The target is an antitoxin Xre/MbcA/ParS-like toxin-binding domain-containing protein from Marinobacter.

Target sequence: MSGQTRSLEEEQAAARKAVIEAFDGDAELAESWLNQPIKAIGNEKPIDLMNSLERIRILRGLIKKLEQRL

Starting antibody Fv, numbered sequentially along VH and along VL: VH: QVQLVQSGGEVKKPGASVKVSCKASGYRATIPGISWVRQAPGQGLEWMGWIDSDDGETNYEQKFQGRVTMTTDTSTGTAYMELRSLTSDDTAVYYCARIYDLLWKPRAFFLMNVWGQGTTVTVSS VL: DIQLTQSPDSLAVSLGERATINCKSSQSLLDSDSGYNLLAWYQQKPGQPPKLLIYWANKLKSGVPDRFSGSGSGTDFTLTISSLQAEDVAVYYCQQTLEEPYTFGGGTKVDIK

Structure prediction before any mutation:
Amino acid sequence: MSGQTRSLEEEQAAARKAVIEAFDGDAELAESWLNQPIKAIGNEKPIDLMNSLERIRILRGLIKKLEQRL
Amino acid sequence: QVQLVQSGGEVKKPGASVKVSCKASGYRATIPGISWVRQAPGQGLEWMGWIDSDDGETNYEQKFQGRVTMTTDTSTGTAYMELRSLTSDDTAVYYCARIYDLLWKPRAFFLMNVWGQGTTVTVSS
Amino acid sequence: DIQLTQSPDSLAVSLGERATINCKSSQSLLDSDSGYNLLAWYQQKPGQPPKLLIYWANKLKSGVPDRFSGSGSGTDFTLTISSLQAEDVAVYYCQQTLEEPYTFGGGTKVDIK
């Protein structure tokens, strides 16, 4: 809704925080996941999606699946 | 907090089937990947297999292939393990456990970090 | 199949002393894709489900006391409890996740001497 967006650096930091939270606060698991190829994105690494605001939105969608609740 | 709540204990006769349920609480959309592990009385842990709730991929330990079916019901947030053609050797506590990474199944992330309380299945003639 | 052999089958250790548990794999557990050794340690107290303690051979799971540590690589792995506490009385299992079936070791029972 807002026309305002956060900087790339702010979105990168938010994405890292979200991955860490998805792994129950385990930063080492989170960093390892960011650096491993993922089948769901054609065997690209999640960290490689952090290079633009457009691609970070894809990454945040993946992170939401890691955080899924019923 | 994520919790896994399993169905109650069961007593079965040889040749019957059992279907154990594992309901995830605290999840909103889908259940996580679920691994099943059993433990006969006084014995160690025995891995049975696992299921990915996103694509339904299952991987069974060979000794159970043909006798086990693992399924999920995303509308209820429940995983199921059905074991058929029961014998007394199947008497055990059956556990479900959450594994990480529903999006990618790298073996490095196969970590059973949340466990259900266990379901005792007794097979007696 | 990868076989895991734990030793000893049981041990009794005085309160506050060091407990050492070994797990030997029939083949290397080094995962060339990740660079980690895919061995985990689980604790199971009587009447309870197992609890993950250590993953990737030497990484302590969040919330686990730092008296627990894991070491080893390739085929030989060790779980160490540096100062045994009463609540550490349990059976400890290693598990490999390099290839299916993801086998467990036979377990090591730890008691207070």
């Amino acid at each position: 809704m807002s026309g305002q967006t956060r900087s790339l650096e702010e979105e990168q930091a938010a994405a890292r925080k979200a991955v860490i939270e998805a792994f129950d606060g385990d930063a080492e698991l989170a960093e390892s996941w960011l650096n491993q190829p993922i089948k769901a994105i054609g065997n690209e690494k999640p960290i490689d999606l952090m290079n633009s605001l457009e691609r970070i939105r894809i990454l945040r969608g993946l992170i939401k699946k890691l955080e899924q609740r019923l | 907090q994520v919790q896994l709540v399993q169905s109650g204990g069961e007593v079965k006769k040889p040749g019957a089937s059992v279907k154990v349920s594992c309901k995830a609480s605290g999840y909103r959309a889908t259940i996580p990947g679920i691994s099943w592990v059993r433990q006969a009385p006084g014995q160690g842990l025995e891995w049975m297999g696992w299921i990915d709730s996103d694509d339904g991929e299952t991987n069974y330990e060979q000794k159970f292939q043909g006798r086990v079916t693992m399924t999920t019901d995303t509308s209820t947030g429940t995983a199921y393990m059905e074991l058929r053609s029961l014998t007394s050797d199947d008497t055990a506590v059956y556990y479900c456990a959450r594994i990480y990474d529903l999006l990618w199944k790298p073996r490095a992330f196969f970590l059973m970090n949340v466990w259900g309380q266990g379901t005792t299945v007794t097979v007696s003639s | 199949d990868i076989q895991l052999t734990q030793s000893p089958d049981s041990l009794a250790v005085s309160l506050g002393e060091r407990a050492t548990i070994n797990c030997k794999s029939s083949q290397s557990l080094l995962d060339s894709d990740s660079g980690y050794n895919l061995l985990a340690w689980y604790q199971q107290k009587p009447g309870q489900p197992p609890k993950l303690l250590i993953y990737w051979a030497n990484k302590l799971k969040s919330g686990v006391p730092d008296r627990f540590s894991g070491s080893g690589s390739g085929t030989d792995f060790t779980l160490t409890i540096s100062s045994l506490q009463a609540e550490d009385v349990a059976v400890y299992y290693c598990q490999q996740t390099l290839e299916e079936p993801y086998t467990f070791g036979g377990g090591t029972k730890v008691d207070i001497k």

All structures and binding effects here are predicted by computation, not measured in a laboratory.

## Trial 1

What happens with VH Tyr100Glu and Asp101Tyr? The pair is predicted to be deleterious. VH Tyr100 rests against target Phe23 and Leu29 and hydrogen-bonds to Asp24, while VH Asp101 only grazes target Trp33. The variant has no reliable pose, but glutamate plausibly suits neither the hydrophobic patch nor the nearby acid.

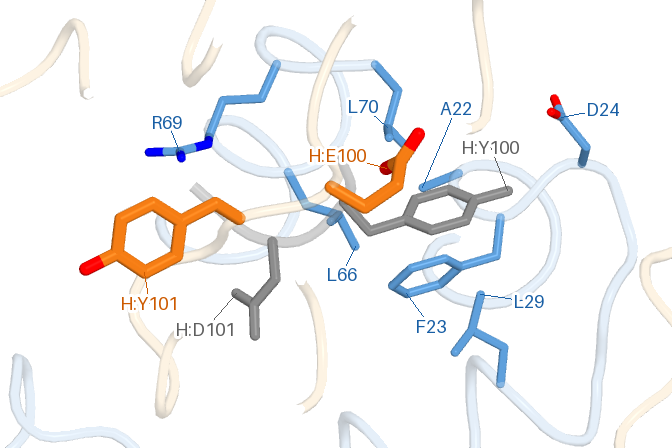
VH Tyr100Glu and Asp101Tyr near target Phe23, Asp24 and Leu29, with old side chains gray, new ones orange and target residues blue. Throughout, dashed lines are the polar contacts of just the one model drawn; only those that persist from model to model count as bonds in the text.

## Trial 2

How do VH Arg28Val, Thr30Phe and Leu103Trp fare? They are inferior by the score. In the incumbent, the best design so far, VH Arg28 pairs backbones with target Arg69 and Leu70, VH Thr30 brushes that tail, and VH Leu103 lies against target Leu62, Lys65 and Leu66. The larger rings may crowd these sites, though the variant's placement is uncertain.

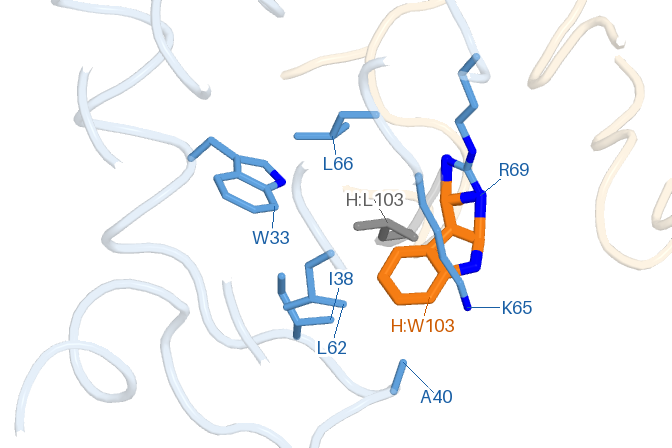
VH Leu103Trp near target Leu62, Lys65 and Leu66.

## Trial 3

What about VH Ile31Val, Tyr100Ser and Asp101Asn with VL Tyr55Gly? The set is predicted to be deleterious and yields no dependable pose. VH Ile31, which touches target Leu70, is shortened, and both tyrosine rings on target Leu29 disappear, along with VL Tyr55's hydrogen bond to target Asp26. Losing that coverage probably costs.

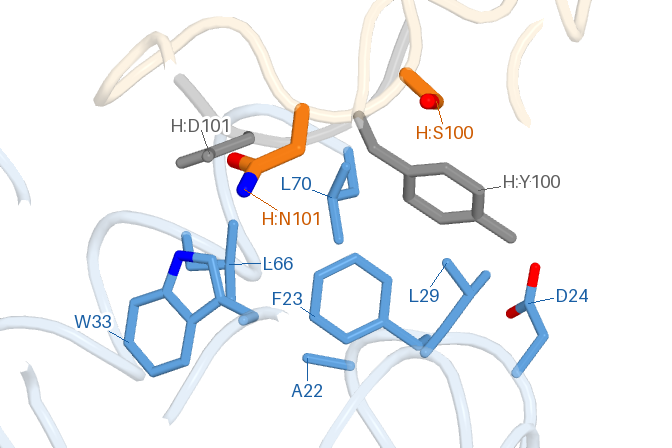
VH Tyr100Ser and Asp101Asn near target Phe23, Asp24 and Leu29.

## Trial 4

What does VH Asp101Tyr do alone? It is predicted to be neutral, so the incumbent stays. A glancing contact with target Trp33 becomes packing against Arg69. This points to VH Tyr100Glu as the likelier problem in trial 1.

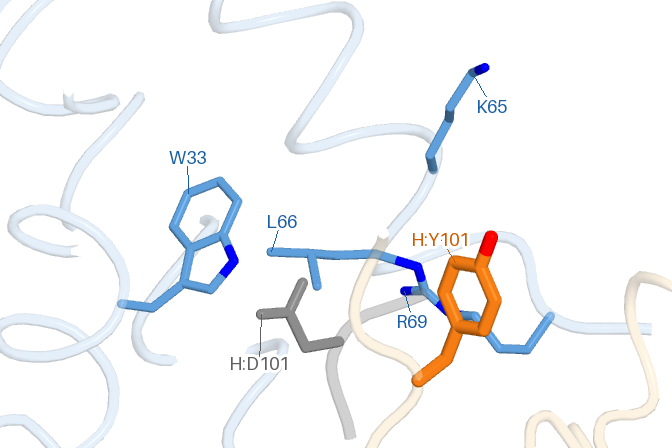
VH Asp101Tyr near target Trp33 and Arg69.

## Trial 5

How does VH Leu103Asp compare? It is far superior by the score and becomes the incumbent. This CDR-H3 residue leaves target Leu62, Lys65 and Leu66 to lie against Arg69. Elsewhere, VL Tyr36 gains a hydrogen bond to target Ser32, and VH Ile31 loses target Leu70. An acid plausibly suits this basic neighborhood, although it forms no modelled salt bridge.

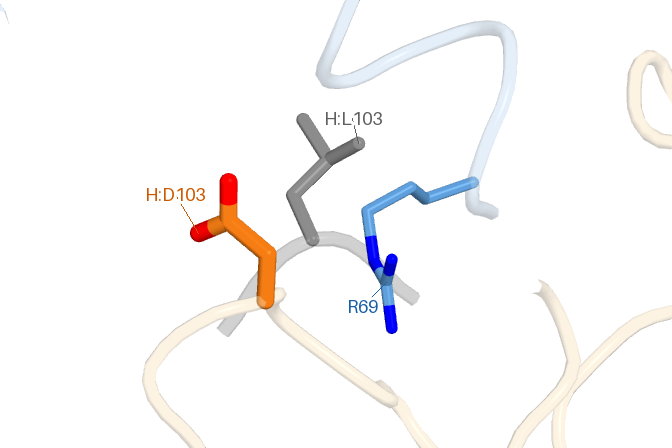
VH Leu103Asp near target Arg69, with the earlier binder laid onto the variant's pose.

## Trial 6

What follows from VH Ala29Tyr and Ser53Gly with VL Tyr55Leu? The predicted effect is strongly deleterious. VH Ala29 sits against target Arg69 and bonds to Leu70 through its backbone, while VH Ser53 skims target Arg69. Tyrosine may not fit at VH 29, and leucine cannot keep VL Tyr55's hydrogen bond to target Asp26. With no trustworthy pose, both explanations are tentative.

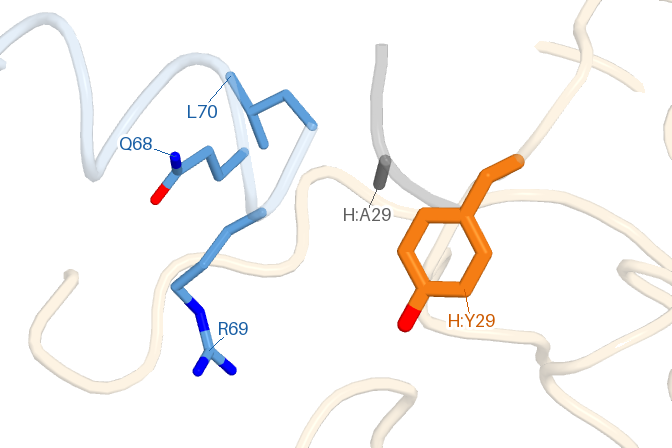
VH Ala29Tyr near target Gln68, Arg69 and Leu70, laid onto the earlier design's pose.

## Trial 7

How do VH Arg98Tyr and Phe109Tyr perform? By the score, they are far inferior. The first swap removes the charge that pairs with target Asp24. The second adds a hydroxyl to a ring nestled among target Phe23, Leu29, Ser32 and Trp33. The variant cannot be placed with confidence, and either swap could be responsible.

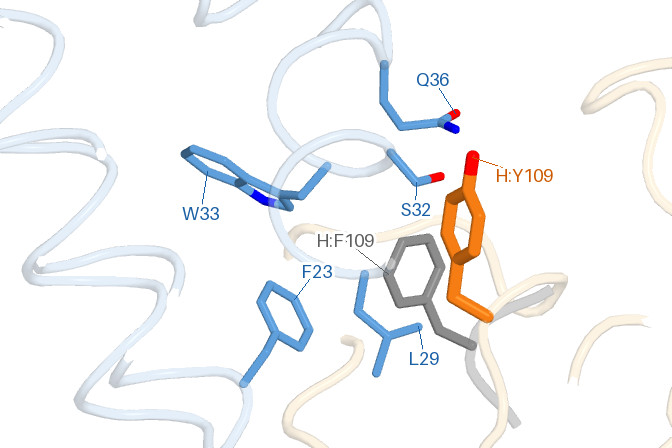
VH Phe109Tyr near target Phe23, Leu29, Ser32 and Trp33, laid onto the earlier design's pose.

## Trial 8

What comes of VH Tyr27Phe and Asp54Leu with VL Tyr55Gln and Ser62Arg? Together they are predicted to be strongly deleterious, with no clear pose. VH Tyr27 and VL Ser62 make only marginal contacts. More may be lost with VH Asp54's salt bridge to target Arg69 and VL Tyr55's hold on target Asp26 and Leu29.

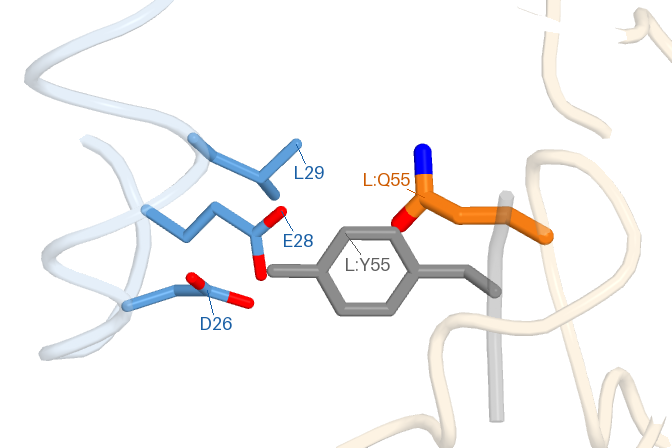
VL Tyr55Gln near target Asp26, Glu28 and Leu29.

## Trial 9

And VH Asp103Ala and Leu111Pro with VL Tyr36Phe? This variant is far inferior by the score, and its pose is unresolved. It drops the acid beside target Arg69, the leucine on target Leu29 and the hydroxyl that bonds to target Ser32. Proline might also distort the base of CDR-H3.

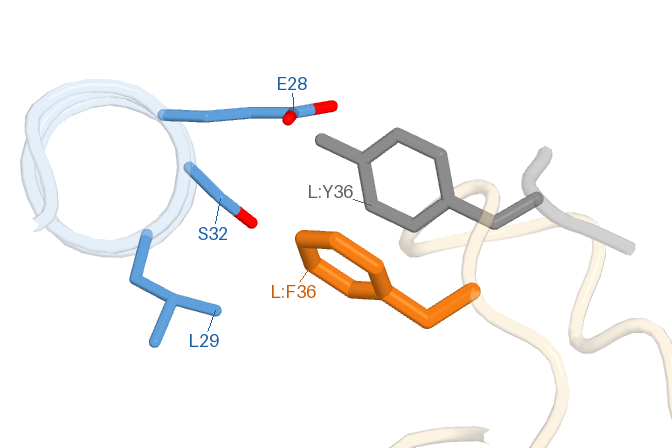
VL Tyr36Phe near target Glu28, Leu29 and Ser32.

## Trial 10

What is the effect of VH Lys105Phe and Phe109Tyr? The pair is predicted to be beneficial and is carried forward. VH Lys105 held a positive charge near target Arg69, whereas phenylalanine settles among target Phe23, Trp33, Leu66, Arg69 and Leu70. VH Tyr109 keeps its predecessor's packing and adds hydrogen bonds to target Ser32 and the backbones of Leu29 and Trp33.

The pose shifts. VH Asp103 now pairs backbones with target Lys39 and Ala40, and VH Trp104's backbone bonds to target Trp33, while VH Arg98 and Tyr100 release target Asp24. Replacing repulsion with hydrophobic burial probably helps, but neither swap is tested alone.

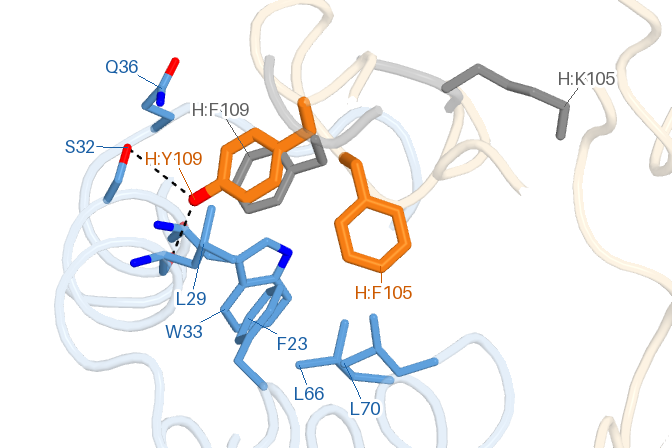
VH Lys105Phe and Phe109Tyr near target Phe23, Leu29, Trp33, Leu66 and Leu70.

## Trial 11

Where do VH Pro32Val and Tyr100Leu with VL Tyr36Lys lead? They give a new incumbent, superior by the score. VH Val32 reaches target Arg69, where proline had no stable contact, and VH Leu100 preserves the packing on target Leu70. VL Lys36 trades a hydrogen bond to target Ser32 for a salt bridge with Glu28. VL Lys59 also gains a bridge to target Asp26, which VL Tyr55 releases. Charge matching may contribute.

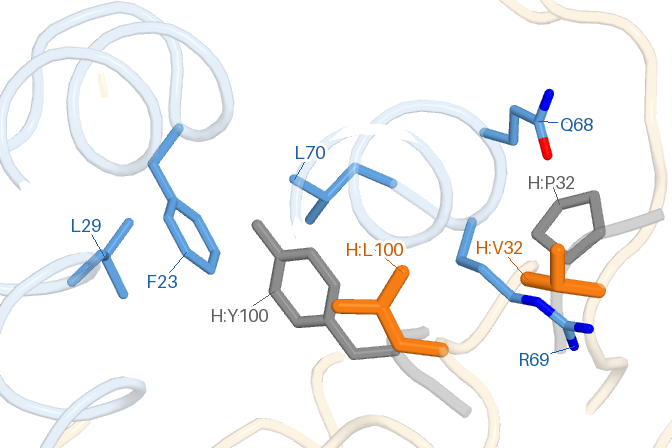
VH Tyr100Leu and Pro32Val near target Arg69 and Leu70.

## Trial 12

How about VH Val32Asp and Asp103Tyr with VL Asp33Tyr and Lys59Phe? The prediction is strongly deleterious. New contacts do form: VH Asp32 bridges to target Arg69, VH Tyr103 adds packing on target Lys39 and Ala40, and VL Tyr33 meets target Pro37. However, VL Phe59 forfeits the salt bridges to target Asp26 and Glu28, which may outweigh those gains.

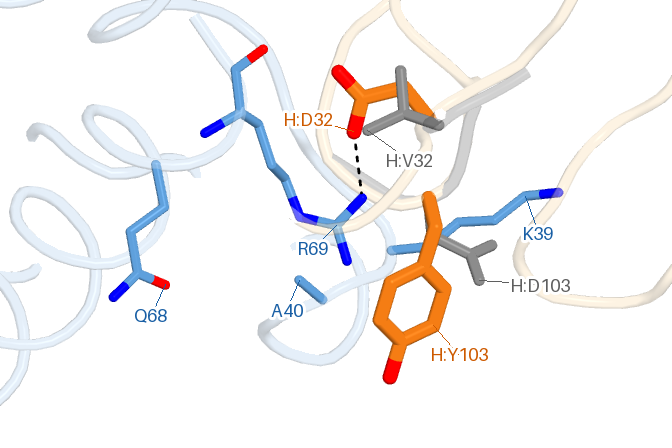
VH Asp103Tyr and Val32Asp near target Lys39, Ala40 and Arg69.

## Trial 13

What do VH Ile99Leu and Leu102Pro bring? The result is far inferior by the score. VH 99 has no lasting target contact either way, VH 102 still only grazes target Lys39, and VH Arg98 gains a hydrogen bond to target Arg69's backbone. The contacts do not explain the drop.

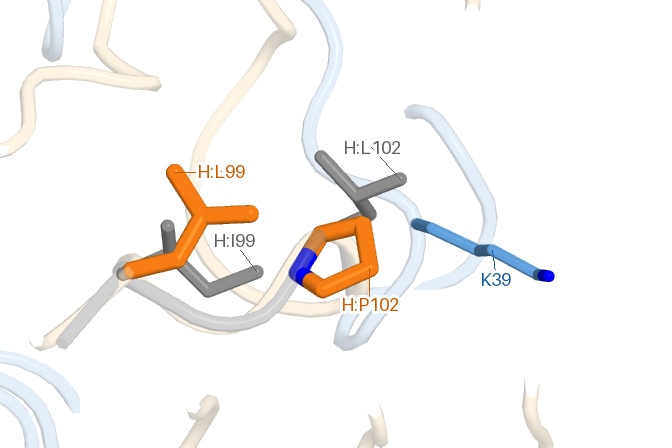
VH Leu102Pro and Ile99Leu, shown with target Lys39.

## Trial 14

How do VH Ala29Ser, Ile31Thr, Asp52Tyr and Leu102Pro turn out? They are predicted to be beneficial and are kept. VH 29 and 31 stay off the target, while VH Tyr52 and Pro102 brush target Arg69 and Lys39, respectively. VH Arg98 again bonds to target Arg69's backbone, but VH Asp54 loses its bridge to that arginine and VH Tyr109 its bond to target Ser32. These changes leave the gain unexplained. Proline is tolerated here, casting suspicion on VH Ile99Leu in trial 13.

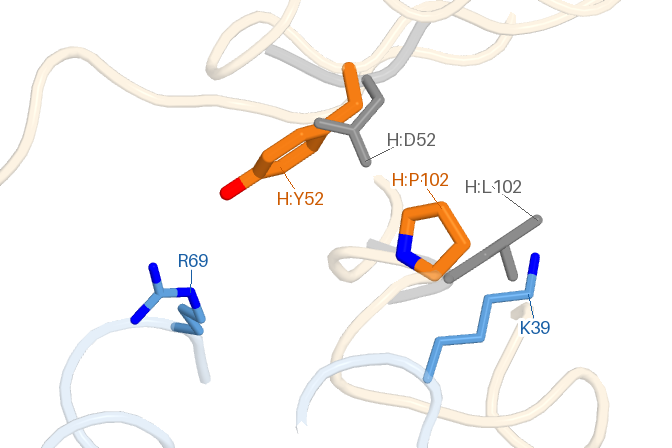
VH Leu102Pro and Asp52Tyr near target Lys39 and Arg69.

## Trial 15

What results from VH Tyr52Gln and Phe109's replacement being changed again, as Tyr109Trp? The pair is inferior by the score. VH Gln52 loses a faint contact with target Arg69. VH Trp109 still covers target Phe23, Leu29 and Trp33 but lacks tyrosine's hydrogen bonds to the helix backbone, and VH Pro106 slips off target Ile38. The missing hydroxyl and extra bulk are plausible causes.

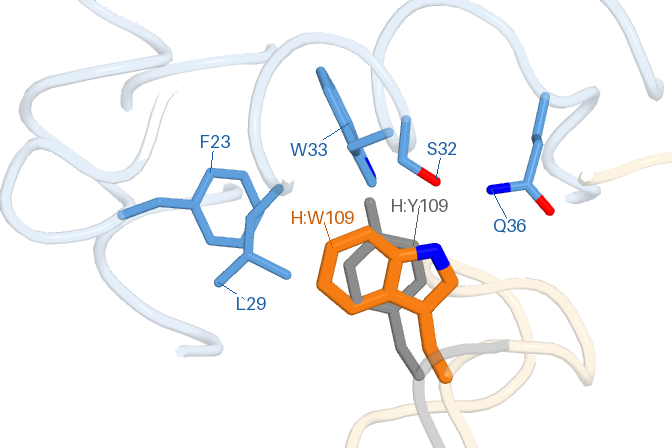
VH Tyr109Trp near target Phe23, Leu29, Ser32 and Trp33.

## What the target wants

The overall best design comes from trial 14 and retains the swaps of trials 5, 10 and 11. It is far superior to the start by the score, with a confidently modelled interface.

Final sequence: VH: QVQLVQSGGEVKKPGASVKVSCKASGYRSTTVGISWVRQAPGQGLEWMGWIYSDDGETNYEQKFQGRVTMTTDTSTGTAYMELRSLTSDDTAVYYCARILDPDWFPRAYFLMNVWGQGTTVTVSS VL: DIQLTQSPDSLAVSLGERATINCKSSQSLLDSDSGKNLLAWYQQKPGQPPKLLIYWANKLKSGVPDRFSGSGSGTDFTLTISSLQAEDVAVYYCQQTLEEPYTFGGGTKVDIK

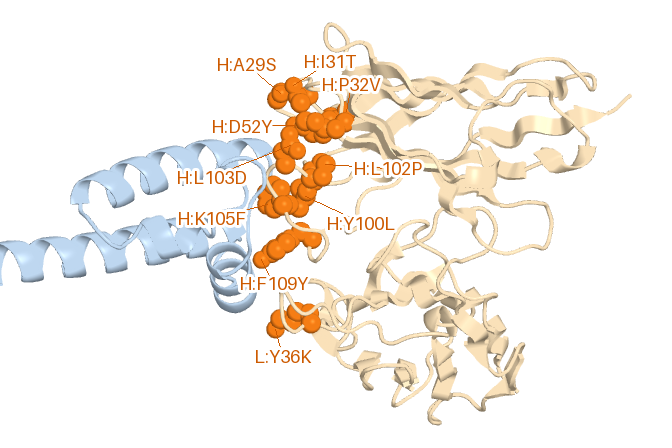
The final complex, with the target pale blue, the binder pale orange and side chains that differ from the start as orange spheres.

The predictions favor an aromatic CDR-H3 on the target's hydrophobic helical face. VH Phe105 packs among target Phe23, Trp33, Leu66 and Leu70, VH Trp104 covers target Leu62, Lys65 and Leu66, and VH Tyr109 combines packing with hydrogen bonds to the target's backbone. Aspartate at VH 103, the only gain isolated to one swap, ends up pairing backbones with target Lys39 and Ala40.

Around this core, the favored pattern is lysine at VL 36 and 59 for the target's acidic Asp26 and Glu28, with the rings of VL Tyr55 and Trp56 over target Leu29. At the target's tail, VH Arg98 holds the backbone, VH Leu100 meets target Leu70, and VH Asp101 bridges to target Arg69.

Though the evidence comes from combined swaps, the predictions caution against a positive charge at VH 105, tryptophan at VH 109, leucine at VH 99, and replacing VH Arg98, VL Tyr55 or VL Lys59.